Designing a minibinder against a protein adenylyltransferase

An isoleucine near the start of a helix stands out on the target, a protein adenylyltransferase. In the starting design, an 89-residue minibinder, side chains from the first and third helices gather around it. All structures and outcomes here are computed, and none has been checked by experiment.

Target sequence: MTRIINVKIPGEKIKEFCRRNHITRISLFGSALHGDFREDSDIDLLVEFDPDHIPGLIRLAGMEIELTELLGRKVDLRTPQDLSGYFRQEVMNEAQVQYAEG

Starting binder sequence: GPPPKSIKELAKEFLIEFQKARKKFMKENGYKSEDEPLSPEELAEIFNYVYKRFKKRGENTSGLVEDFLLDLDPDYAKGFKEALKKLNN

In silico complex, binder last:
Amino acid sequence: MTRIINVKIPGEKIKEFCRRNHITRISLFGSALHGDFREDSDIDLLVEFDPDHIPGLIRLAGMEIELTELLGRKVDLRTPQDLSGYFRQEVMNEAQVQYAEG
Amino acid sequence: GPPPKSIKELAKEFLIEFQKARKKFMKENGYKSEDEPLSPEELAEIFNYVYKRFKKRGENTSGLVEDFLLDLDPDYAKGFKEALKKLNN
């Protein structure tokens, strides 16, 4: 039986990653927020980028791999555009900010 | 049959295969580490190898070249595009 665990994001490492990759905001969402996060759950992260530095899909995959290594757990990296239009605003409103520029 | 791959899944698989091919190329060509710089021509050869394998598998490779270019310095990208065009003529 998979245990439910709390997600902990290292603040300084995340800040450095975001600055290097032109990320203006990174937030937790999904199971990590709702008390059903398990040992085998992916960490769902919502990223928003500087509009002048929007990455392509290959670069985004590279960021996902790097974050997986950093956090020691598989990361599912999403942008607002990746979210369903029906639920996008709700997800963005509920997401727990881990780093925001400014 | 299995559901079609998402564009996100395809890009991730491409990156993984590209990194494997790059590592093999660098080892076979006597590079000391994966951190050493490649010429645009060398990078284009590695990219094209993986790209053609994906096309042969029936993958939808539309936009992968353009996506890869987003990550390259403009002057370097020019050499890469010229080399890729030559490899495909």
């Amino acid at each position: 039986m998979t245990r439910i665990i709390n997600v902990k994001i290292p603040g300084e490492k995340i800040k450095e990653f975001c600055r290097r990759n032109h990320i203006t905001r990174i937030s937790l969402f999904g199971s990590a927020l709702h008390g059903d996060f398990r040992e085998d759950s992916d960490i769902d992260l919502l990223v928003e980028f500087d509009p002048d530095h929007i990455p392509g899909l290959i670069r985004l995959a590279g960021m996902e791999i790097e974050l997986t290594e950093l956090l020691g757990r598989k990361v599912d990296l999403r942008t607002p555009q990746d979210l369903s239009g029906y639920f996008r605003q709700e997800v963005m409103n509920e997401a727990q900010v881990q780093y925001a520029e400014g | 049959g299995p559901p079609p791959k998402s564009i996100k899944e395809l890009a991730k698989e491409f990156l993984i295969e590209f990194q494997k091919a790059r590592k093999k190329f660098m080892k076979e060509n006597g590079y000391k580490s994966e951190d050493e710089p490649l010429s645009p021509e060398e990078l284009a050869e590695i990219f094209n190898y993986v790209y053609k394998r994906f096309k042969k598998r029936g993958e939808n490779t539309s936009g992968l070249v353009e996506d890869f270019l987003l990550d390259l310095d403009p002057d370097y990208a020019k050499g890469f595009k010229e080399a890729l065009k030559k490899l495909n003529n």

That isoleucine is the target's Ile58. Mutations are always in the binder, and each mutant is built from and compared with the working design, the best one so far.

Asp71, in the binder's third helix, rests against target Arg59. What's the binding outcome of Asp71Gly? No meaningful shift is predicted, and the working design stays as it is. Glycine only grazes Arg59, binder Leu70 gains contact with target Gly56, and binder Lys8 loses its hydrogen bond to target Leu77. The aspartate side chain seems dispensable here.

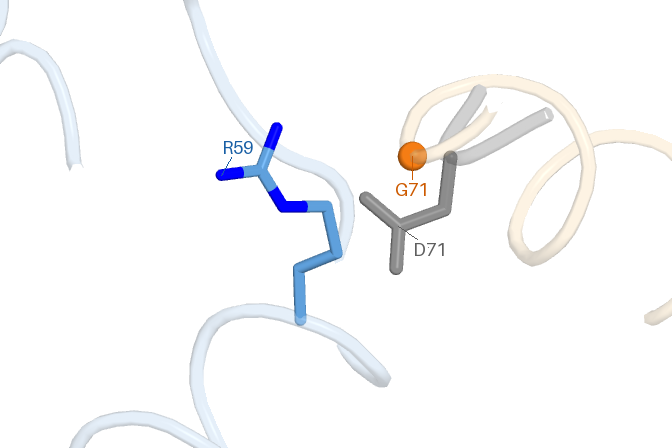
Asp71Gly beside target Arg59, with the old side chain in gray, the new one in orange and target residues in blue. Dashes in these pictures mark polar contacts in a single prediction; the text follows the consensus of the predictions, so the two can differ.

Leu15, in the binder's first helix, touches target Ile58 and Ala61, while Asp71 meets target Arg59. What does Leu15Phe + Asp71Lys do to affinity? It lowers predicted affinity. Phe15 lies against target Ile58, Gly62 and Ile65, and Lys71 against target His53. Binder Ile16 also reaches Ile65, but binder Lys12 loses its salt bridge to target Glu64. That loss may be the cost, though neither mutation can be blamed alone.

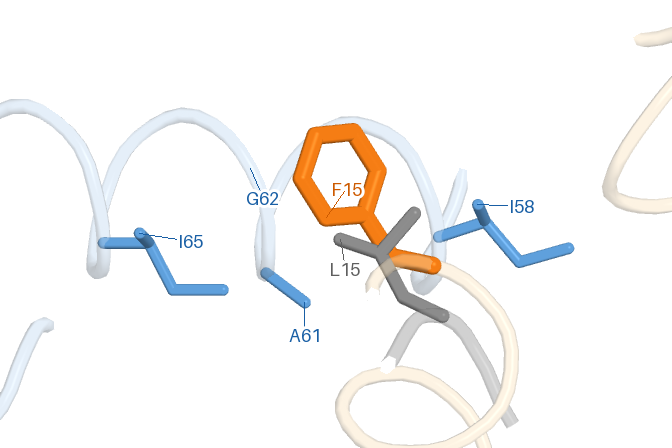
Leu15Phe with target Ile58, Ala61, Gly62 and Ile65.

The methyl group of Ala11, in the binder's first helix, sits against target Leu57 and Ile58. True or false: Ala11Leu strengthens binding? False; predicted binding gets far weaker. The mutant has no reliable placement on the target. Leucine probably needs more room than this close approach allows.

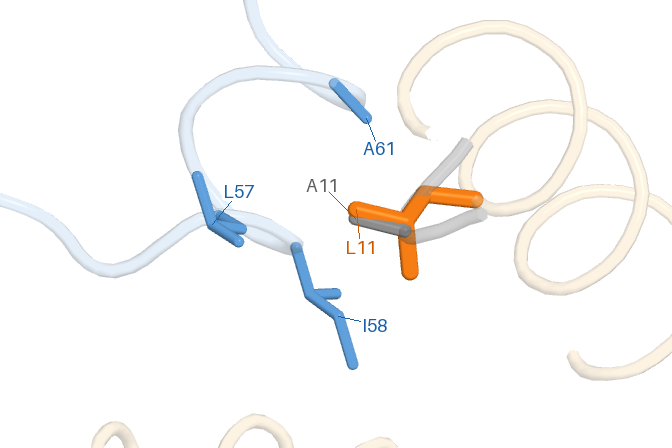
Ala11Leu with target Leu57, Ile58 and Ala61.

Tyr49, in the binder's second helix, makes no lasting contact with the target. Does Tyr49Lys compromise recognition? No, predicted recognition improves, and Lys49 joins the working design. The lysine makes no lasting contact either, so the interface does not explain the gain.

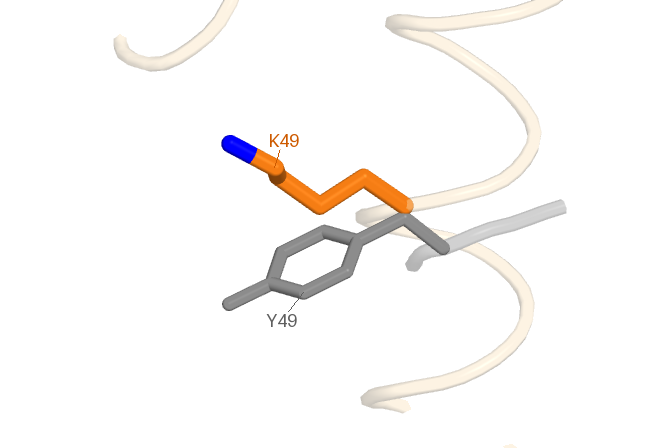
Tyr49Lys, with no target residue near enough to be drawn.

Ile7, in the binder's first helix, leans on target Leu57, and Leu70, in the third, just brushes target Gly56. Does Ile7Pro + Leu70Lys reduce affinity? No, it raises predicted affinity, and both mutations are kept. Pro7 hardly reaches Leu57, while Lys70 lies along target Pro55 and Gly56 and hydrogen-bonds to the backbone of target Ile54. This new hold on the target's loop may help, but the effects of the two mutations are not separated.

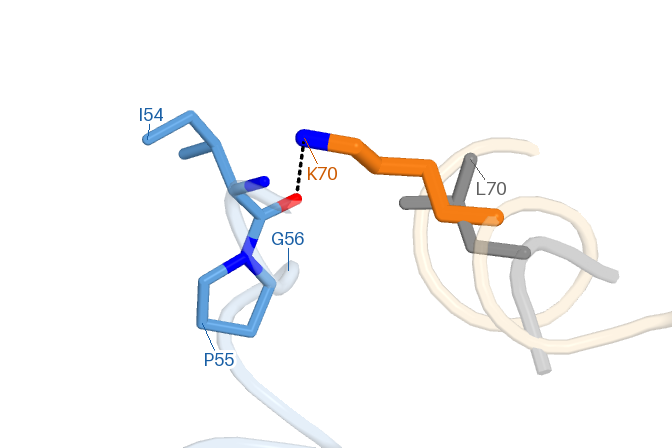
Leu70Lys with target Ile54, Pro55 and Gly56.

Asp67, in the binder's third helix, nestles against target Gly56, Leu57 and Ile58 and hydrogen-bonds to the backbone of Leu57 and Ile58. What's the binding outcome of Asp67Tyr? A large predicted reduction. Tyrosine still touches Leu57 and Ile58, but the hydrogen bonds vanish, and binder Ala11, Phe14 and Leu64 come away from Ile58. Backbone NH groups at the start of a helix lack partners within it, so the aspartate probably caps the target's helix in a way the bulky ring cannot.

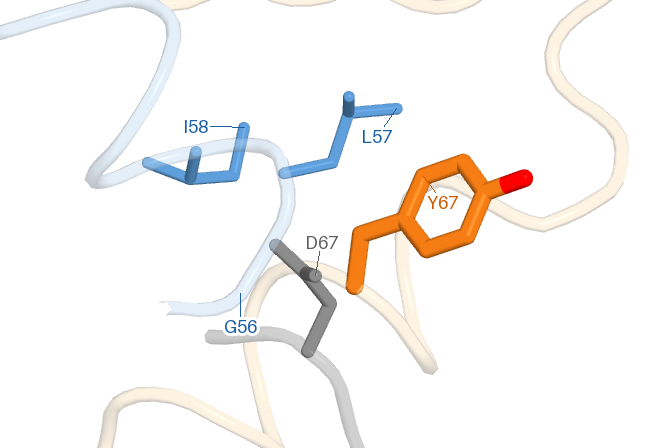
Asp67Tyr with target Gly56, Leu57 and Ile58.

Binder Ala11 touches target Leu57 and Ile58, and its neighbor Lys12 lies on target Ala61 and forms a salt bridge with target Glu64. What does Ala11Gly + Lys12Pro do to affinity? It lowers predicted affinity sharply. No dependable bound arrangement emerges. Glycine is flexible and proline interrupts helical hydrogen bonding, so together they may unsettle the first helix as well as removing useful side chains.

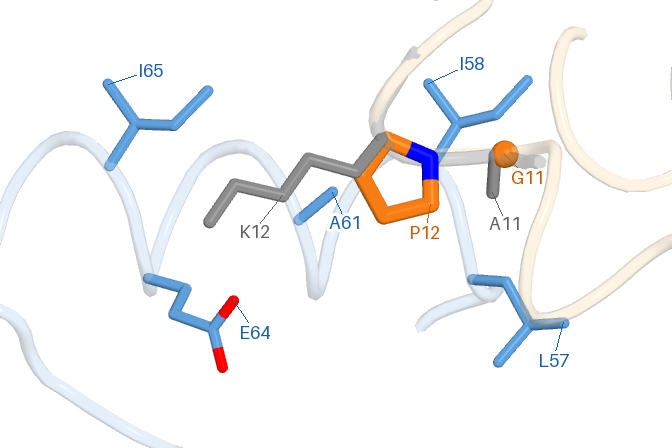
Ala11Gly + Lys12Pro laid onto the earlier design's pose, with target Leu57, Ile58, Ala61, Glu64 and Ile65.

Lys8, in the binder's first helix, forms salt bridges with target Glu64 and Asp76 and a hydrogen bond to the backbone of target Leu77, close to the like charge of target Arg78. True or false: Lys8Leu strengthens binding? False; binding is predicted to weaken. Leucine settles against target Leu57, Leu60 and Ala61. Binder Leu15 gains target Ile65, while binder Phe14 loses target Ile58. The added hydrophobic contact apparently does not repay the lost polar bonds.

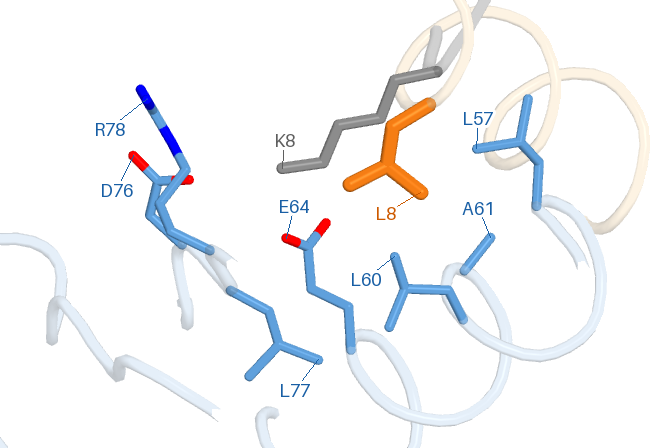
Lys8Leu with target Leu57, Leu60, Ala61, Glu64, Asp76, Leu77 and Arg78.

Binder Lys12 touches target Ala61 and pairs with target Glu64. Does Lys12Trp compromise recognition? Yes, predicted recognition suffers. Tryptophan spreads over target Ala61, Glu64 and Ile65 but cannot form the salt bridge, which suggests that charge is worth more here than covered surface.

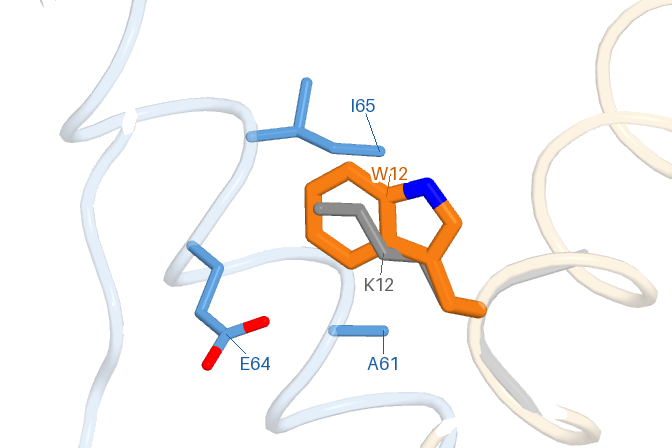
Lys12Trp with target Ala61, Glu64 and Ile65.

Binder Leu15 contacts target Ile58 and Ala61, and binder Asp67 bonds to the backbone at the start of their helix. Does Leu15Phe + Asp67Phe reduce affinity? Yes, predicted affinity falls greatly. The mutant cannot be placed with confidence. Loss of the aspartate is a likely cause, given the result with tyrosine, although Phe15 may contribute.

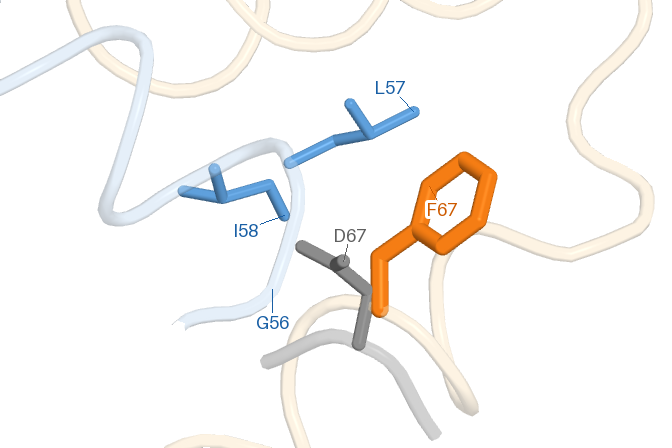
Asp67Phe with target Gly56, Leu57 and Ile58.

Binder Asp67 accepts hydrogen bonds from the backbone of target Leu57 and Ile58. What's the binding outcome of Asp67Gln? A large reduction in predicted binding. Glutamine keeps its contact and hydrogen bond only with Leu57. Binder Phe14 and Leu64 lose Ile58 and binder Leu15 loses target Ala61, though binder Lys8 adds contact with target Glu64. Polarity alone seems insufficient, and the aspartate's short reach, its charge or both probably matter.

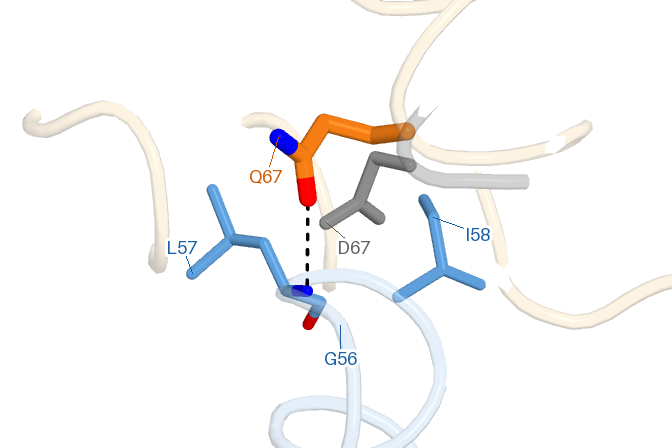
Asp67Gln with target Gly56, Leu57 and Ile58.

Binder Ala11 sits on target Leu57 and Ile58, and binder Leu15 on target Ile58 and Ala61. What does Ala11Gly + Leu15Ala do to affinity? It lowers computed affinity. Gly11 only skims Ile58 and Ala61, and Ala15 keeps just Ala61. Binder Gln19 and Asp71 pick up target Ile65 and Pro55 respectively, while binder Lys12 nears the like charge of target Lys74. The smaller residues probably leave the hydrophobic patch poorly covered.

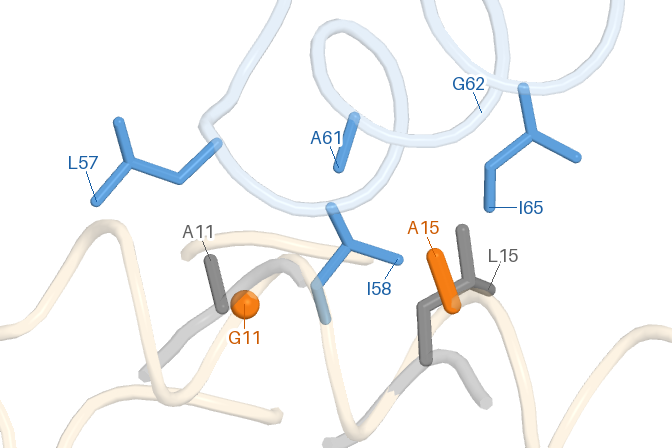
Ala11Gly + Leu15Ala with target Leu57, Ile58, Ala61, Gly62 and Ile65.

Binder Lys12 reaches over target Ala61 to the carboxylate of target Glu64. True or false: Lys12Ala strengthens binding? False; modelled binding gets weaker. Alanine scarcely meets Ala61, the salt bridge is gone, and binder Phe14 slips off target Ile58. With both a small and a large neutral residue doing worse, the missing charge is the likely common cause.

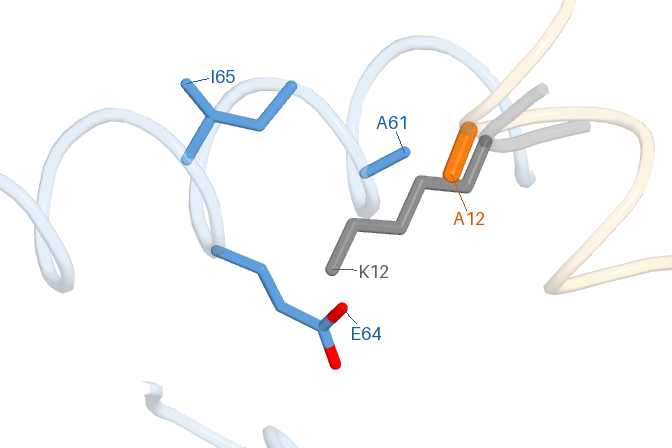
Lys12Ala with target Ala61, Glu64 and Ile65.

Leu64, in the binder's third helix, touches target Ile58, while binder Lys12 meets target Ala61 and Glu64. Does Lys12Val + Leu64Phe compromise recognition? Yes, severely, according to the prediction. Val12 touches target Ala61 and Ile65 without a salt bridge. Phe64 stays on Ile58, but binder Phe14 and Phe68 lose it. Binder Pro7, Lys8 and Leu15 gain contact with target Leu57, Glu64 and Ile65 respectively. The new ring may crowd its neighbors and compound the lost charge, though neither mutation is tested alone.

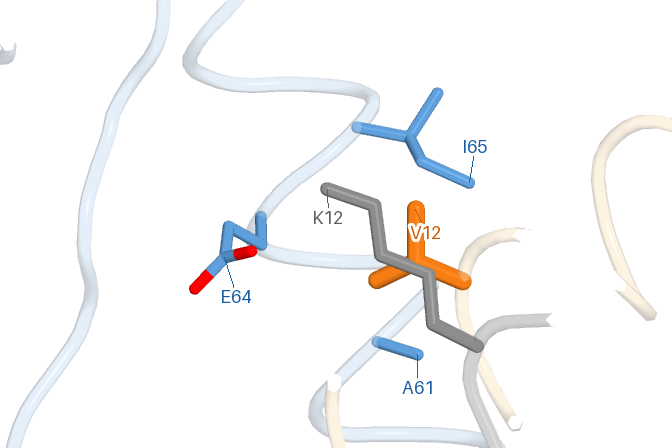
Lys12Val with target Ala61, Glu64 and Ile65.

Phe14 and Phe68 meet target Ile58 from the binder's first and third helices. Does Phe14Tyr + Phe68Met reduce affinity? Yes, it is expected to. Met68 keeps the contact, but Tyr14 retains only a trace of it, and binder Leu64 loses it. Together the mutations seem to loosen the pocket around Ile58.

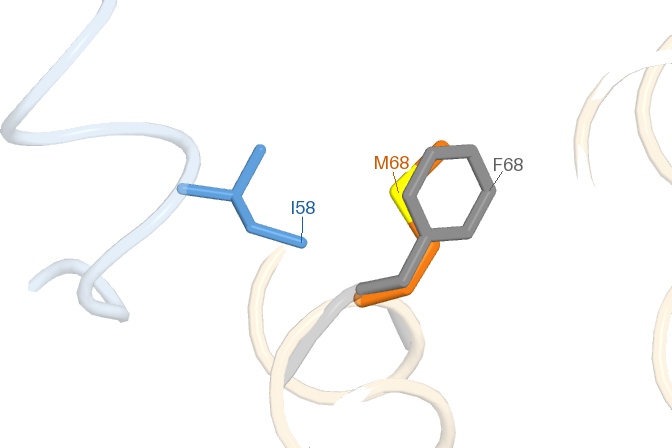
Phe68Met with target Ile58.

Ser6, in a binder loop, has no consistent contact with the target, whereas binder Lys12 engages target Ala61 and Glu64. What's the binding outcome of Ser6Thr + Lys12Ala? A predicted reduction. Thr6 likewise finds no regular partner, and Ala12 makes only glancing contact with Ala61. The result resembles Lys12Ala alone, so the lost salt bridge probably accounts for it.

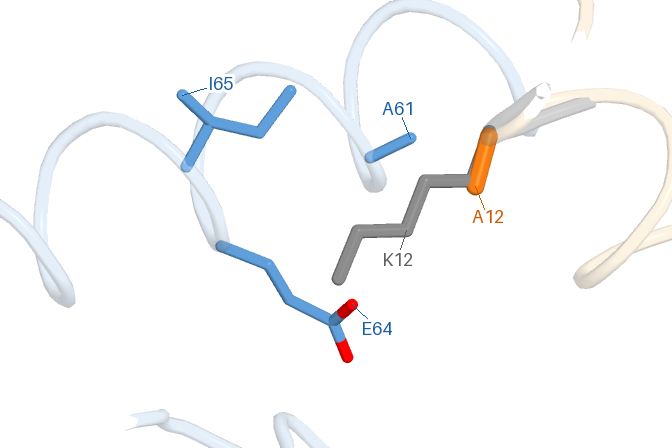
Lys12Ala beside target Ala61, Glu64 and Ile65.

Binder Asp67 holds the backbone of target Leu57 and Ile58, and the adjacent Phe68 lies against Ile58. What does Asp67Met + Phe68Ile do to affinity? It lowers predicted affinity steeply. No trustworthy complex results, so new contacts cannot be described. Methionine is a poor substitute for a hydrogen-bonding carboxylate, which may be explanation enough, and the share due to Ile68 is unknown.

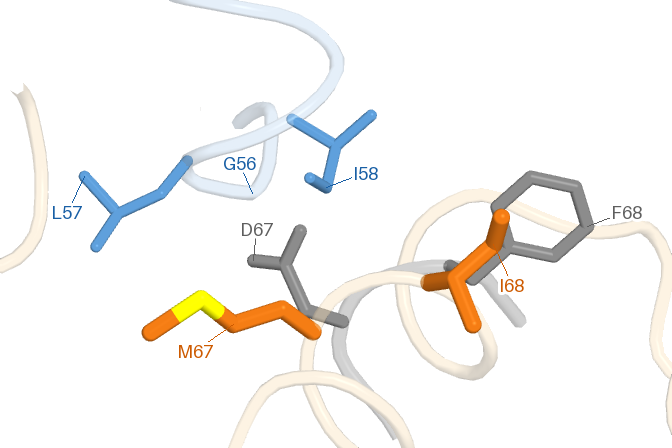
Asp67Met + Phe68Ile with target Gly56, Leu57 and Ile58.

Binder Asp67 fits against target Gly56, Leu57 and Ile58, where loop turns into helix. True or false: Asp67Trp strengthens binding? False; computed binding is much weaker. Tryptophan touches only Leu57 and makes no backbone hydrogen bonds. Binder Ala11 and Phe14 leave Ile58 and binder Leu15 leaves target Ala61, while binder Lys8 gains contact with target Leu57 and Glu64. Replacing the cap again appears to shift the surrounding interface.

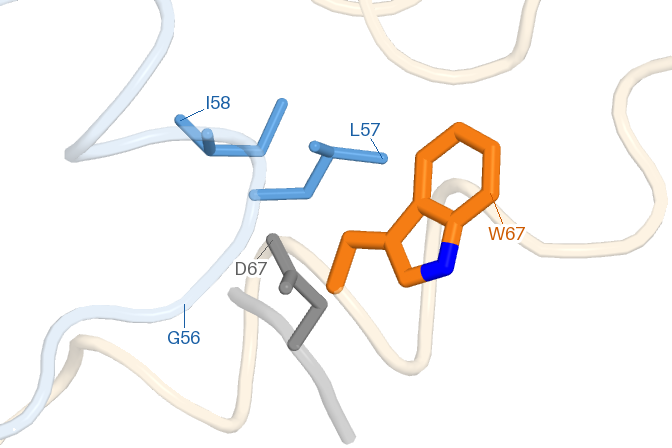
Asp67Trp with target Gly56, Leu57 and Ile58.

Binder Lys8 pairs with target Glu64 and Asp76 and bonds to the backbone of target Leu77, near target Arg78, while binder Leu15 touches target Ile58 and Ala61. Does Lys8Arg + Leu15Tyr compromise recognition? No, recognition is predicted to improve, and both mutations enter the working design. Arg8 keeps the Glu64 and Leu77 interactions, trades Asp76 for target Asp82, and no longer sits close to Arg78. Tyr15 covers target Ile58, Gly62 and Ile65. Better placed charge and broader packing could each help, but neither is isolated, and Phe15 touches the same residues in a mutant that does worse.

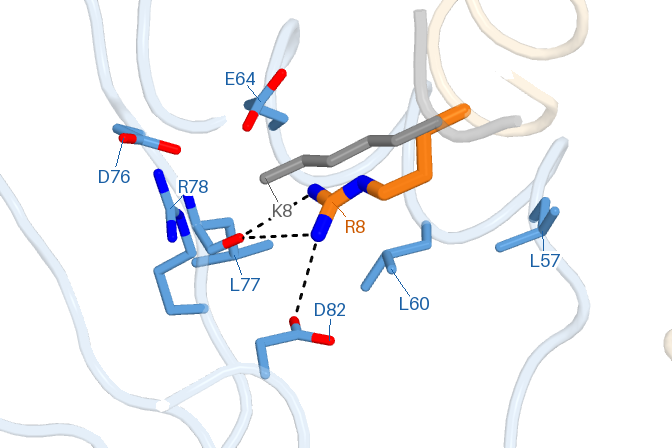
Lys8Arg with target Leu57, Leu60, Glu64, Asp76, Leu77, Arg78 and Asp82.

The best design overall carries Ile7Pro + Lys8Arg + Leu15Tyr + Tyr49Lys + Leu70Lys. Its predicted binding is far better than that of the starting design, and its interface is modelled with confidence.

Final binder sequence: GPPPKSPRELAKEFYIEFQKARKKFMKENGYKSEDEPLSPEELAEIFNKVYKRFKKRGENTSGLVEDFLKDLDPDYAKGFKEALKKLNN

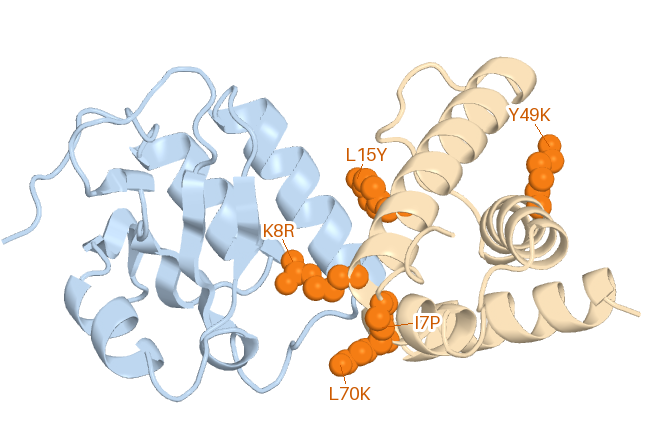
The whole final complex, with the target in pale blue, the binder in pale orange and the side chains that differ from the start as orange spheres.

What does this target want from a binder? Above all, the predictions favor an aspartate at binder position 67, hydrogen-bonded to the backbone of target Leu57 and Ile58. Around Ile58 they favor a close-fitting hydrophobic pocket, made of the binder's small Ala11 together with Phe14, Tyr15, Leu64 and Phe68. Beside it they favor positive side chains at binder positions 8 and 12, with Arg8 and Lys12 both pairing with target Glu64 and Arg8 also reaching target Asp82 and the Leu77 backbone. At the rim of the final interface, binder Ile16 meets target Ile65, binder Lys70 rests on target Pro55, and binder Asp71 touches target Arg59 and bonds to the backbone of target Gly56.

The predictions argue against replacing binder Asp67, even with polar glutamine, and against giving up the charge at position 8 or 12 for hydrophobic contact. They also disfavor extra bulk at position 11. Less certainly, because those mutations come in pairs, they disfavor glycine or proline in the middle of the first helix and changes that thin or crowd the pocket around the target's Ile58.